Designing a nanobody against an archaeal aspartic protease

The target is a clan AA aspartic protease from Archaea, possibly one domain of a larger protein. The binder is a nanobody, and both chains are numbered sequentially, without an antibody numbering scheme.

Target: MNPYFLDDIPVLEVIIKNPVMNKVFPSEGTVIAILDTGFEGFLLIPEDVFKQLSFDELSLEQRELILANSLSIRSTGTFGEVVIPSLKNRFDGFIETIKGIEEIVVGTELIEKLRLTLDYCTRRIEVKSCKEV

Starting nanobody: QVQLQESGGGLVQPGGSLRLSCIASGRLEDIYYIGWFRQVPGKERTFVSGISWSNDPLYYVNSVKGRFTISRDRAKNTVYLQMNSLKPEDTAVYYCAAQDDDDEEWYWGQGTQVTVSS

Structure prediction before any mutation:
């Protein structure tokens, strides 16, 4: 399914995988991820999804996320895979979690691998792979 | 499809080192991930370390963090596992494995024995 606006929020349907532990989320279909050009990461997920995917069994890294008010929070993450079924494509990147996050968020490290058009005037979103010109 | 041949196993004392090699051949364009699993008799194979074929992310299980290093020689289609500070708990048959672009199945080598004992 192509990306769309949900209550004026641009969203993308994805599947999240831990390929080396053979874990997939969601177990059926897709999950909604918020497209957020203000998040300078690849994918941010809730802690319970992170554990369900067994990412906590892998060697983890810590990253510092700096908020607009100059406060920082610490994330924990490891590398994993995001499948974008509408593109018939998958992408590797750093998948991270922070305490209290309830949304799945796609950041610039994944968005920069895409050709993304956000048209708020017509409420249309178009996504293509960078190599499909 | 893809064929995998491991080498480099053996007997080593605790604290010692070994370097495992895995040579990949066949339809290499079908590989998405390649890495190492290990199996203790009577138990299932478990993940040790892996590498994404296209993007070079490295994966390790927690128990080998800081002791094992995975690397790749793209010219030789070879993946290495450098194992340092070996412990008796690392004793296992080590398998090279590759996952193809359908990502549902892993292809396996024949395995190489690593024994860490006094």
């Amino acid at each position: 399914m192509n990306p769309y606006f949900l209550d004026d929020i641009p969203v993308l349907e994805v599947i999240i995988k831990n390929p080396v532990m053979n874990k997939v989320f969601p177990s059926e279909g897709t999950v909604i991820a918020i497209l957020d050009t203000g998040f300078e990461g690849f994918l941010l997920i809730p802690e319970d999804v992170f554990k369900q995917l067994s990412f906590d069994e892998l060697s983890l890294e810590q990253r510092e996320l700096i908020l607009a008010n100059s406060l920082s929070i610490r994330s924990t993450g490891t590398f994993g895979e995001v499948v974008i079924p509408s593109l018939k494509n998958r992408f590797d990147g750093f998948i991270e979690t922070i305490k209290g996050i309830e949304e799945i968020v796609v950041g610039t490290e994944l968005i920069e691998k895409l050709r993304l058009t956000l048209d708020y005037c017509t409420r249309r979103i178009e996504v293509k792979s960078c190599k499909e010109v | 499809q893809v064929q995998l041949q491991e080498s480099g196993g053996g007997l080593v004392q605790p604290g010692g080192s070994l370097r495992l090699s895995c040579i990949a051949s066949g339809r290499l364009e079908d590989i998405y991930y390649i890495g190492w699993f290990r199996q203790v008799p009577g138990k299932e194979r478990t993940f040790v370390s892996g590498i994404s074929w296209s993007n070079d992310p490295l994966y390790y299980v927690n128990s080998v963090k800081g002791r094992f290093t995975i690397s790749r020689d793209r010219a030789k289609n070879t993946v290495y596992l450098q194992m340092n500070s070996l412990k008796p708990e690392d004793t296992a048959v080590y398998y090279c494995a590759a996952q193809d672009d359908d990502d549902e199945e892993w292809y396996w080598g024949q395995g190489t024995q690593v024994t860490v004992s006094s």

The target's site includes strands carrying Lys17, Asn22, Thr78 to Glu81, Arg90 and Asp92, loops carrying Pro19 to Met21, Leu58 and Ser59, and the helical residues Asp56 and Glu57. Every structure and change in binding described here is computed, not measured. Each candidate makes one or more swaps in the template, the best nanobody so far, and is compared with it.

The first candidate, N55I in CDR2, is expected to be a weaker binder. The nanobody's Asn55 hydrogen bonds to the target's Asp92, whereas isoleucine can only pack against it. Losing that polar partner may be the cost in this setting.

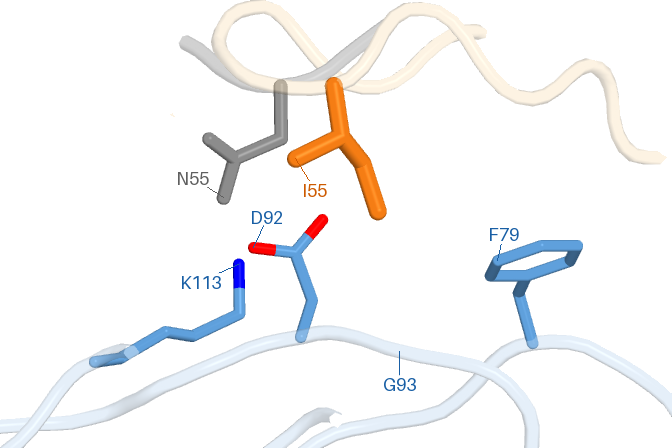
N55I near the target's Phe79 and Asp92, with the old side chain in gray, the new one in orange and target residues in blue. These views use one predicted model apiece and draw its polar contacts as dashes; some don't hold up in repeat predictions, and the text doesn't count them.

Y32L/Y33A/D101K/W106F, spanning CDR1 and CDR3, is predicted to be severely damaging. No reliable bound arrangement emerges. In the template, Tyr32 lies against the target's Arg90 and bonds to its backbone, Tyr33 meets Pro19 and Glu81, Trp106 covers Val20, and Asp101 only grazes Arg90. The combination cannot tell us which loss matters most.

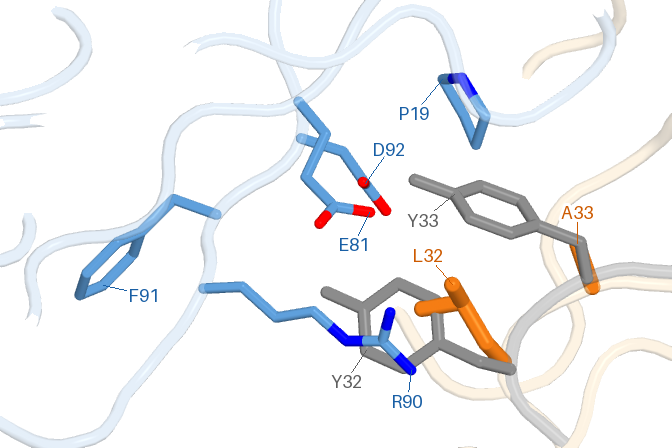
Y32L/Y33A laid onto the template's pose, near the target's Pro19, Glu81 and Arg90.

Y33A alone is also predicted to be severely damaging, again leaving the docking uncertain. Alanine has neither the ring that rests on the target's Pro19 nor the hydroxyl that bonds to Glu81. This template apparently depends on those contacts, and their removal could account for the previous result.

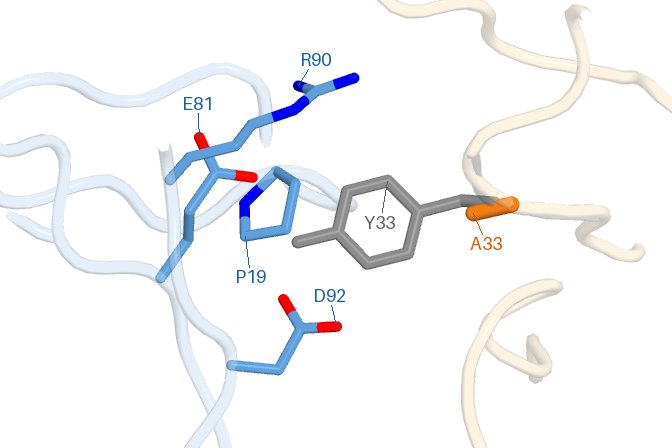
Y33A laid onto the template's pose, beside the target's Pro19 and Glu81.

With P57A in CDR2, the nanobody is expected to be a stronger binder. Alanine packs on the target's Phe79 just as proline does, but nearby Ser54 and Asn55 gain hydrogen bonds to Asp92. Removing proline's rigid ring may let the loop settle more comfortably. This candidate becomes the template.

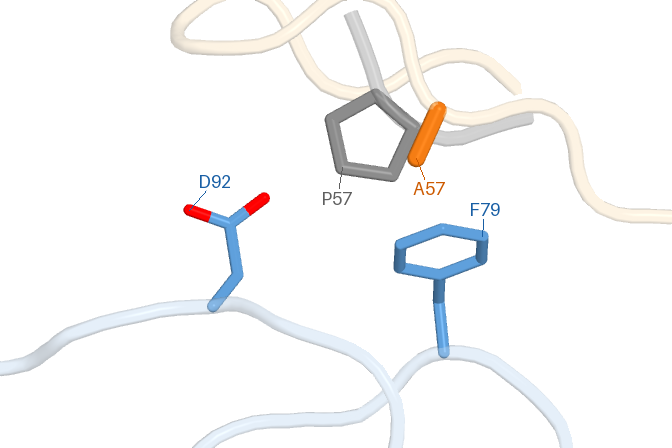
P57A with the target's Phe79 and Asp92.

Y32K/E104D is predicted to be advantageous. The nanobody's Lys32 gives up tyrosine's hydrogen bonds to the target's Arg90 and Asp92 for a salt bridge with Glu81, despite sitting near the positive Arg90. In CDR3, the shorter Asp104 keeps glutamate's salt bridge to Lys17 but loses the one to Arg90. The new charge pair is a plausible benefit, though neither swap is tested alone. Both carry forward.

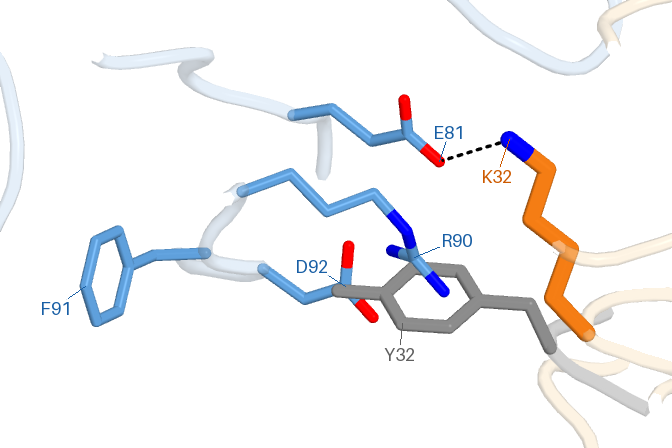
Y32K among the target's Glu81, Arg90 and Asp92.

For K32Y/Y33W/A57L/D104G, the change is predicted to be heavily damaging, and the complex cannot be modelled with confidence. The swaps remove the side chains that pair with the target's Glu81 and Lys17, while adding bulk beside Pro19 and Phe79. Lost charge pairing, crowding or both could be responsible.

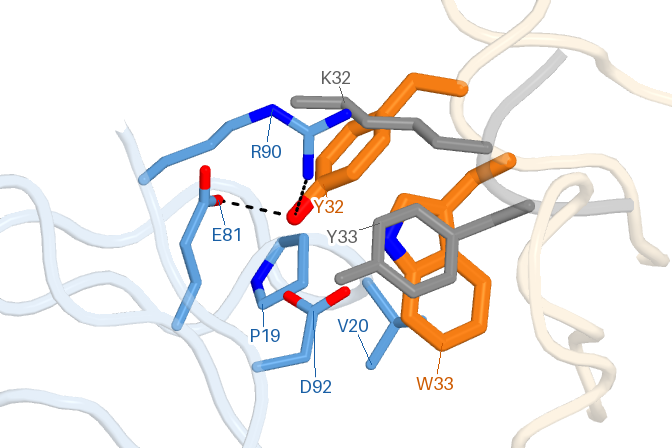
K32Y/Y33W near the target's Pro19, Glu81, Arg90 and Asp92.

D30I/N55I/D101I is expected to give a stronger binder. By now the nanobody's Asn55 has only slight contact with the target's Asp92, so isoleucine has little bonding to disrupt, and it packs on both Phe79 and Asp92. That may be why a swap that hurt earlier can belong to an improvement here. Position 30 makes no lasting contact either way, and Ile101 forfeits a salt bridge to Arg90, so contacts do not show what those two contribute. All three enter the template.

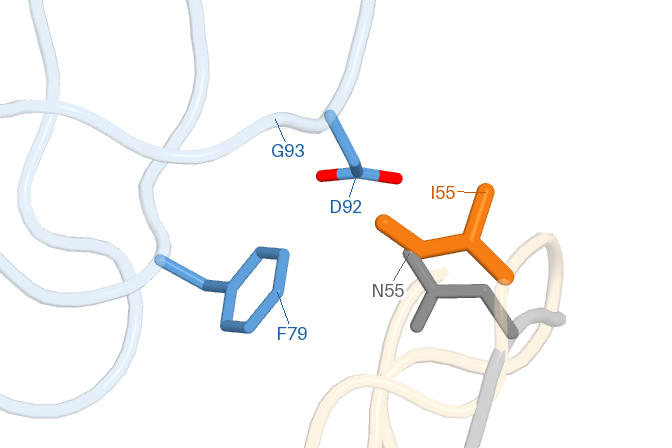
N55I beside the target's Phe79 and Asp92.

The candidate Y33S/S52L/Q99I/W106Y is predicted to be advantageous. Ser33 trades tyrosine's contacts with the target's Pro19, Glu81, Arg90 and Asp92 for a hydrogen bond to the Pro19 backbone. Leu52 packs on Pro19 and Asp92, where serine hardly reached the target. Ile99 replaces a loosely engaged glutamine and lies against Val20 and Asn22. Tyr106 rests on Asn22, giving up tryptophan's hydrogen bonds and its Val20 contact.

The new aliphatic side chains seem to take over surface that the large rings covered, which could explain why position 33 can shrink here when it could not before. The whole set carries forward.

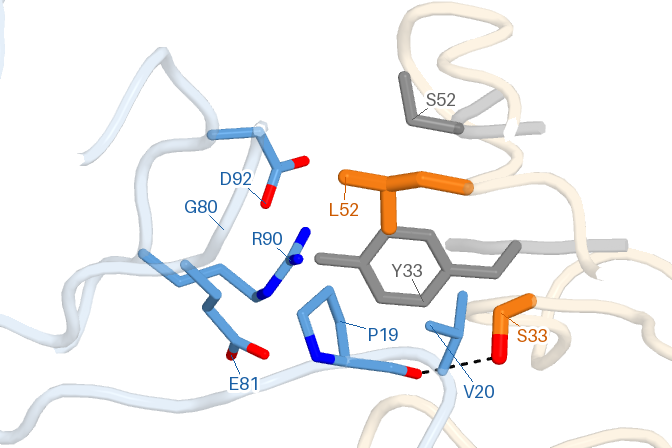
Y33S/S52L around the target's Pro19, Glu81 and Asp92.

A57I/Y59R, in CDR2, is expected to make a much weaker binder. The nanobody's Tyr59 packs on the target's Val20, Leu58 and Phe79 and hydrogen bonds to the Phe79 backbone. Arginine keeps only the Val20 contact and bonds to Thr78 instead, while Ile57 still touches Phe79. A flexible, charged side chain is probably a poor fit for this hydrophobic patch.

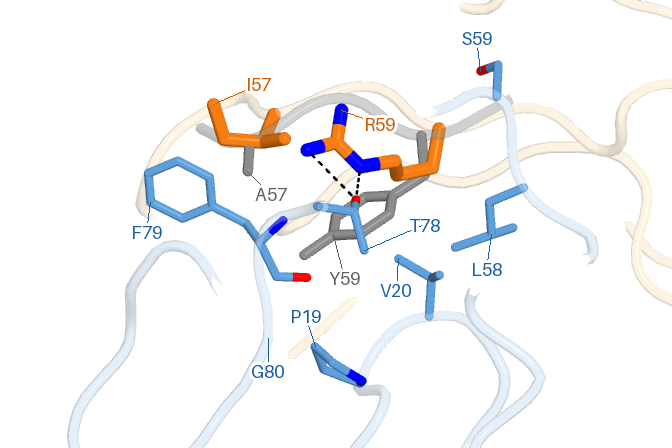
Y59R/A57I near the target's Val20, Leu58, Thr78 and Phe79.

S54G is predicted to be tolerated, with binding about unchanged. Glycine loses serine's hydrogen bond to the target's Asp92, so that bond appears dispensable. The template keeps Ser54.

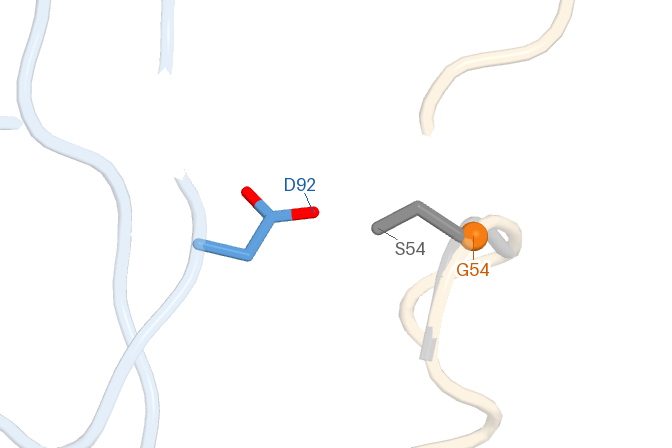
S54G next to the target's Asp92.

The combination S54D/D104G/Y106N is predicted to be damaging. The nanobody's Asp54 loses the bond to the target's Asp92, Gly104 loses the Lys17 salt bridge, and Asn106 hydrogen bonds to Asn22 instead of packing on it. Since position 54 can spare its bond, the likelier costs are the CDR3 changes or the new negative charge near Asp92.

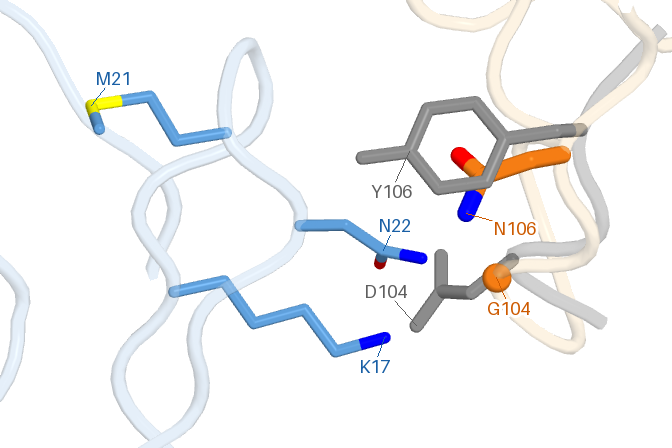
D104G/Y106N with the target's Lys17, Met21 and Asn22.

A far weaker binder is expected from K32I/Y59M/D104Y/Y106S. Ile32 and Tyr104 pack against the target but cannot form the salt bridges to its Glu81 and Lys17. Met59 retains Val20 and Phe79 while losing Leu58 and the backbone bond, and Ser106 replaces packing on Asn22 with a hydrogen bond. The added nonpolar contact does not seem to repay these losses.

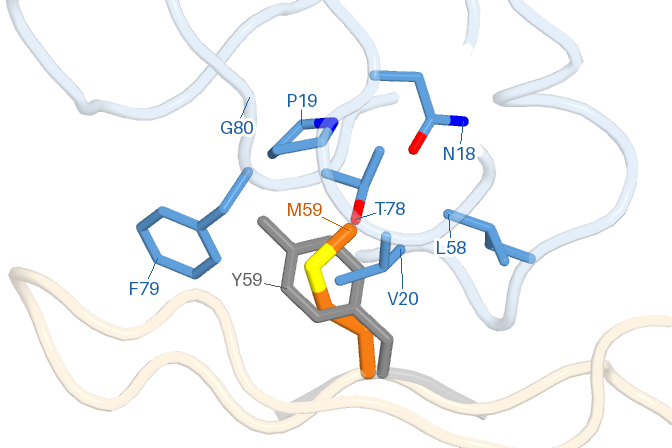
Y59M among the target's Val20, Leu58 and Phe79.

Y59W/I99F is predicted to be strongly damaging. Trp59 preserves the bond to the target's Phe79 backbone but touches Pro19 in place of Leu58. Phe99 loses isoleucine's hold on Val20 and Asn22, and the nanobody's Ser33 lets go of Pro19. The larger rings may simply not fit.

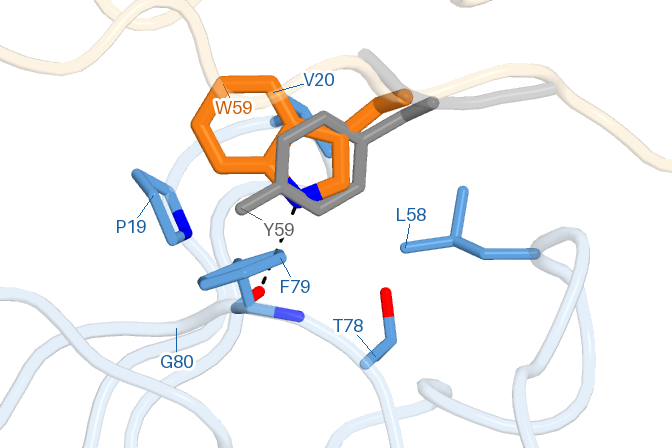
Y59W near the target's Pro19, Val20, Leu58 and Phe79.

K32Y/Y59T is expected to be a much weaker binder. Tyr32 exchanges the salt bridge for packing and hydrogen bonds with the target's Glu81 and Asp92. Thr59 reaches only Leu58, losing Val20 and Phe79. With position 32 still well engaged, the underfilled patch is the more obvious suspect, though the swaps are not separated.

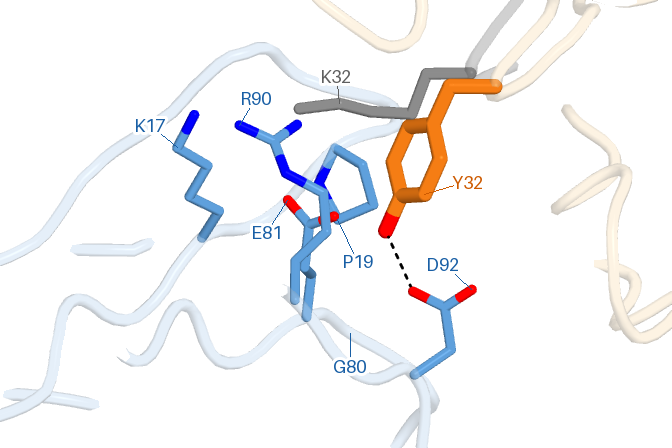
K32Y beside the target's Pro19, Glu81 and Asp92.

I51K/L52S/Y59F, all in CDR2, is predicted to be very damaging. Phe59 keeps tyrosine's packing but lacks the hydroxyl that bonds to the target's Phe79 backbone. Ser52 loses leucine's contacts with Pro19 and Asp92. Lys51, like isoleucine, merely brushes Val20, though its charge might disturb the nanobody itself. Any of these could contribute.

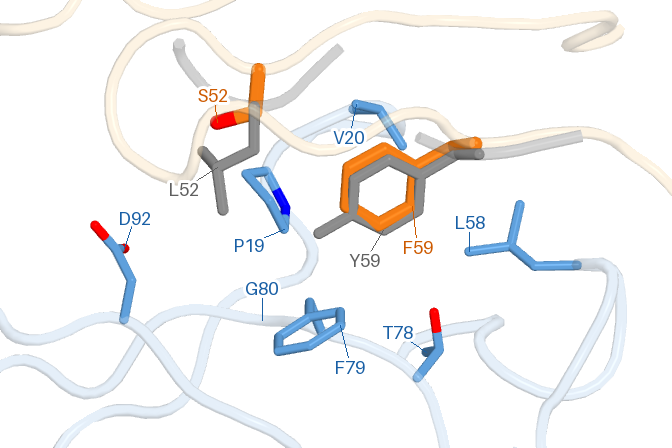
Y59F/L52S with the target's Pro19, Val20, Phe79 and Asp92.

S33Q/G50F/I55F is expected to yield a far weaker binder, with no dependable placement on the target. Each swap enlarges a side chain: Ser33 at the target's Pro19 backbone, Gly50 close to Val20, and Ile55 against Phe79 and Asp92. Crowding is a reasonable guess, but there are no trustworthy new contacts to check it against.

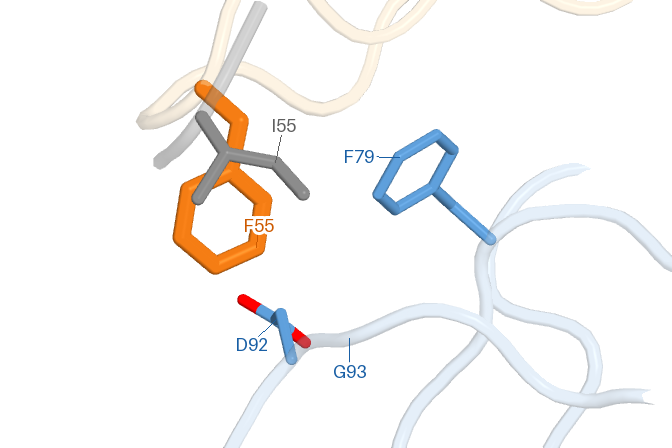
I55F laid onto the template's pose, near the target's Phe79 and Asp92.

The best design overall carries D30I/Y32K/Y33S/S52L/N55I/P57A/Q99I/D101I/E104D/W106Y. It is expected to be a much stronger binder than the starting nanobody, and its interface is modelled with confidence.

Final nanobody: QVQLQESGGGLVQPGGSLRLSCIASGRLEIIKSIGWFRQVPGKERTFVSGILWSIDALYYVNSVKGRFTISRDRAKNTVYLQMNSLKPEDTAVYYCAAIDIDDDEYYWGQGTQVTVSS

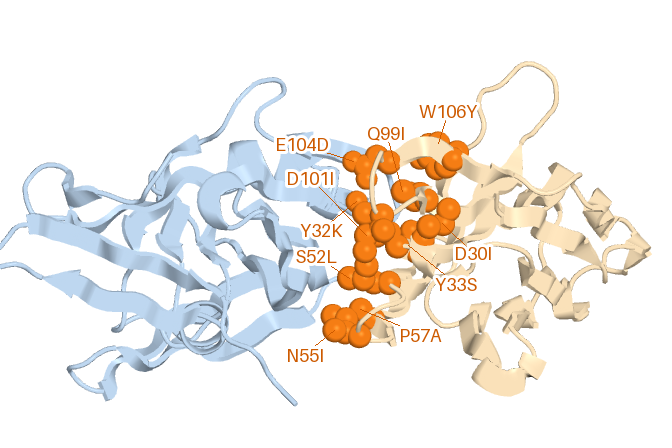
The final complex, with the target in pale blue, the nanobody in pale orange and side chains that differ from the start as orange spheres.

For this target, the predictions favor close hydrophobic packing supported by well-placed polar groups. The nanobody's Tyr59 offers both, with a ring for the target's Val20, Leu58 and Phe79 and a hydroxyl for the Phe79 backbone. Every candidate replacing it fares much worse, although each also carries other swaps. Aliphatic side chains suit its surroundings: Leu52 on Pro19, Ile55 and the small Ala57 on Phe79, and Ile99 on Val20 and Asn22. Tyr106 and Ile101 add packing on Asn22 and Arg90.

The favored charges are a positive one at binder position 32 for the target's Glu81 and a negative one at 104 for Lys17. Ser33 bonds to the Pro19 backbone, while position 54 can do without its hydrogen bond. The unchanged framework also takes part, with Phe47 on Val20, Met21 and Leu58, and Tyr60, Asn62 and Lys65 along the target's Glu57 to Ser59.

The predictions argue against shrinking position 33 without replacing its packing, giving up the salt bridges, or adding bulk to the already filled surface around Pro19, Val20 and Phe79.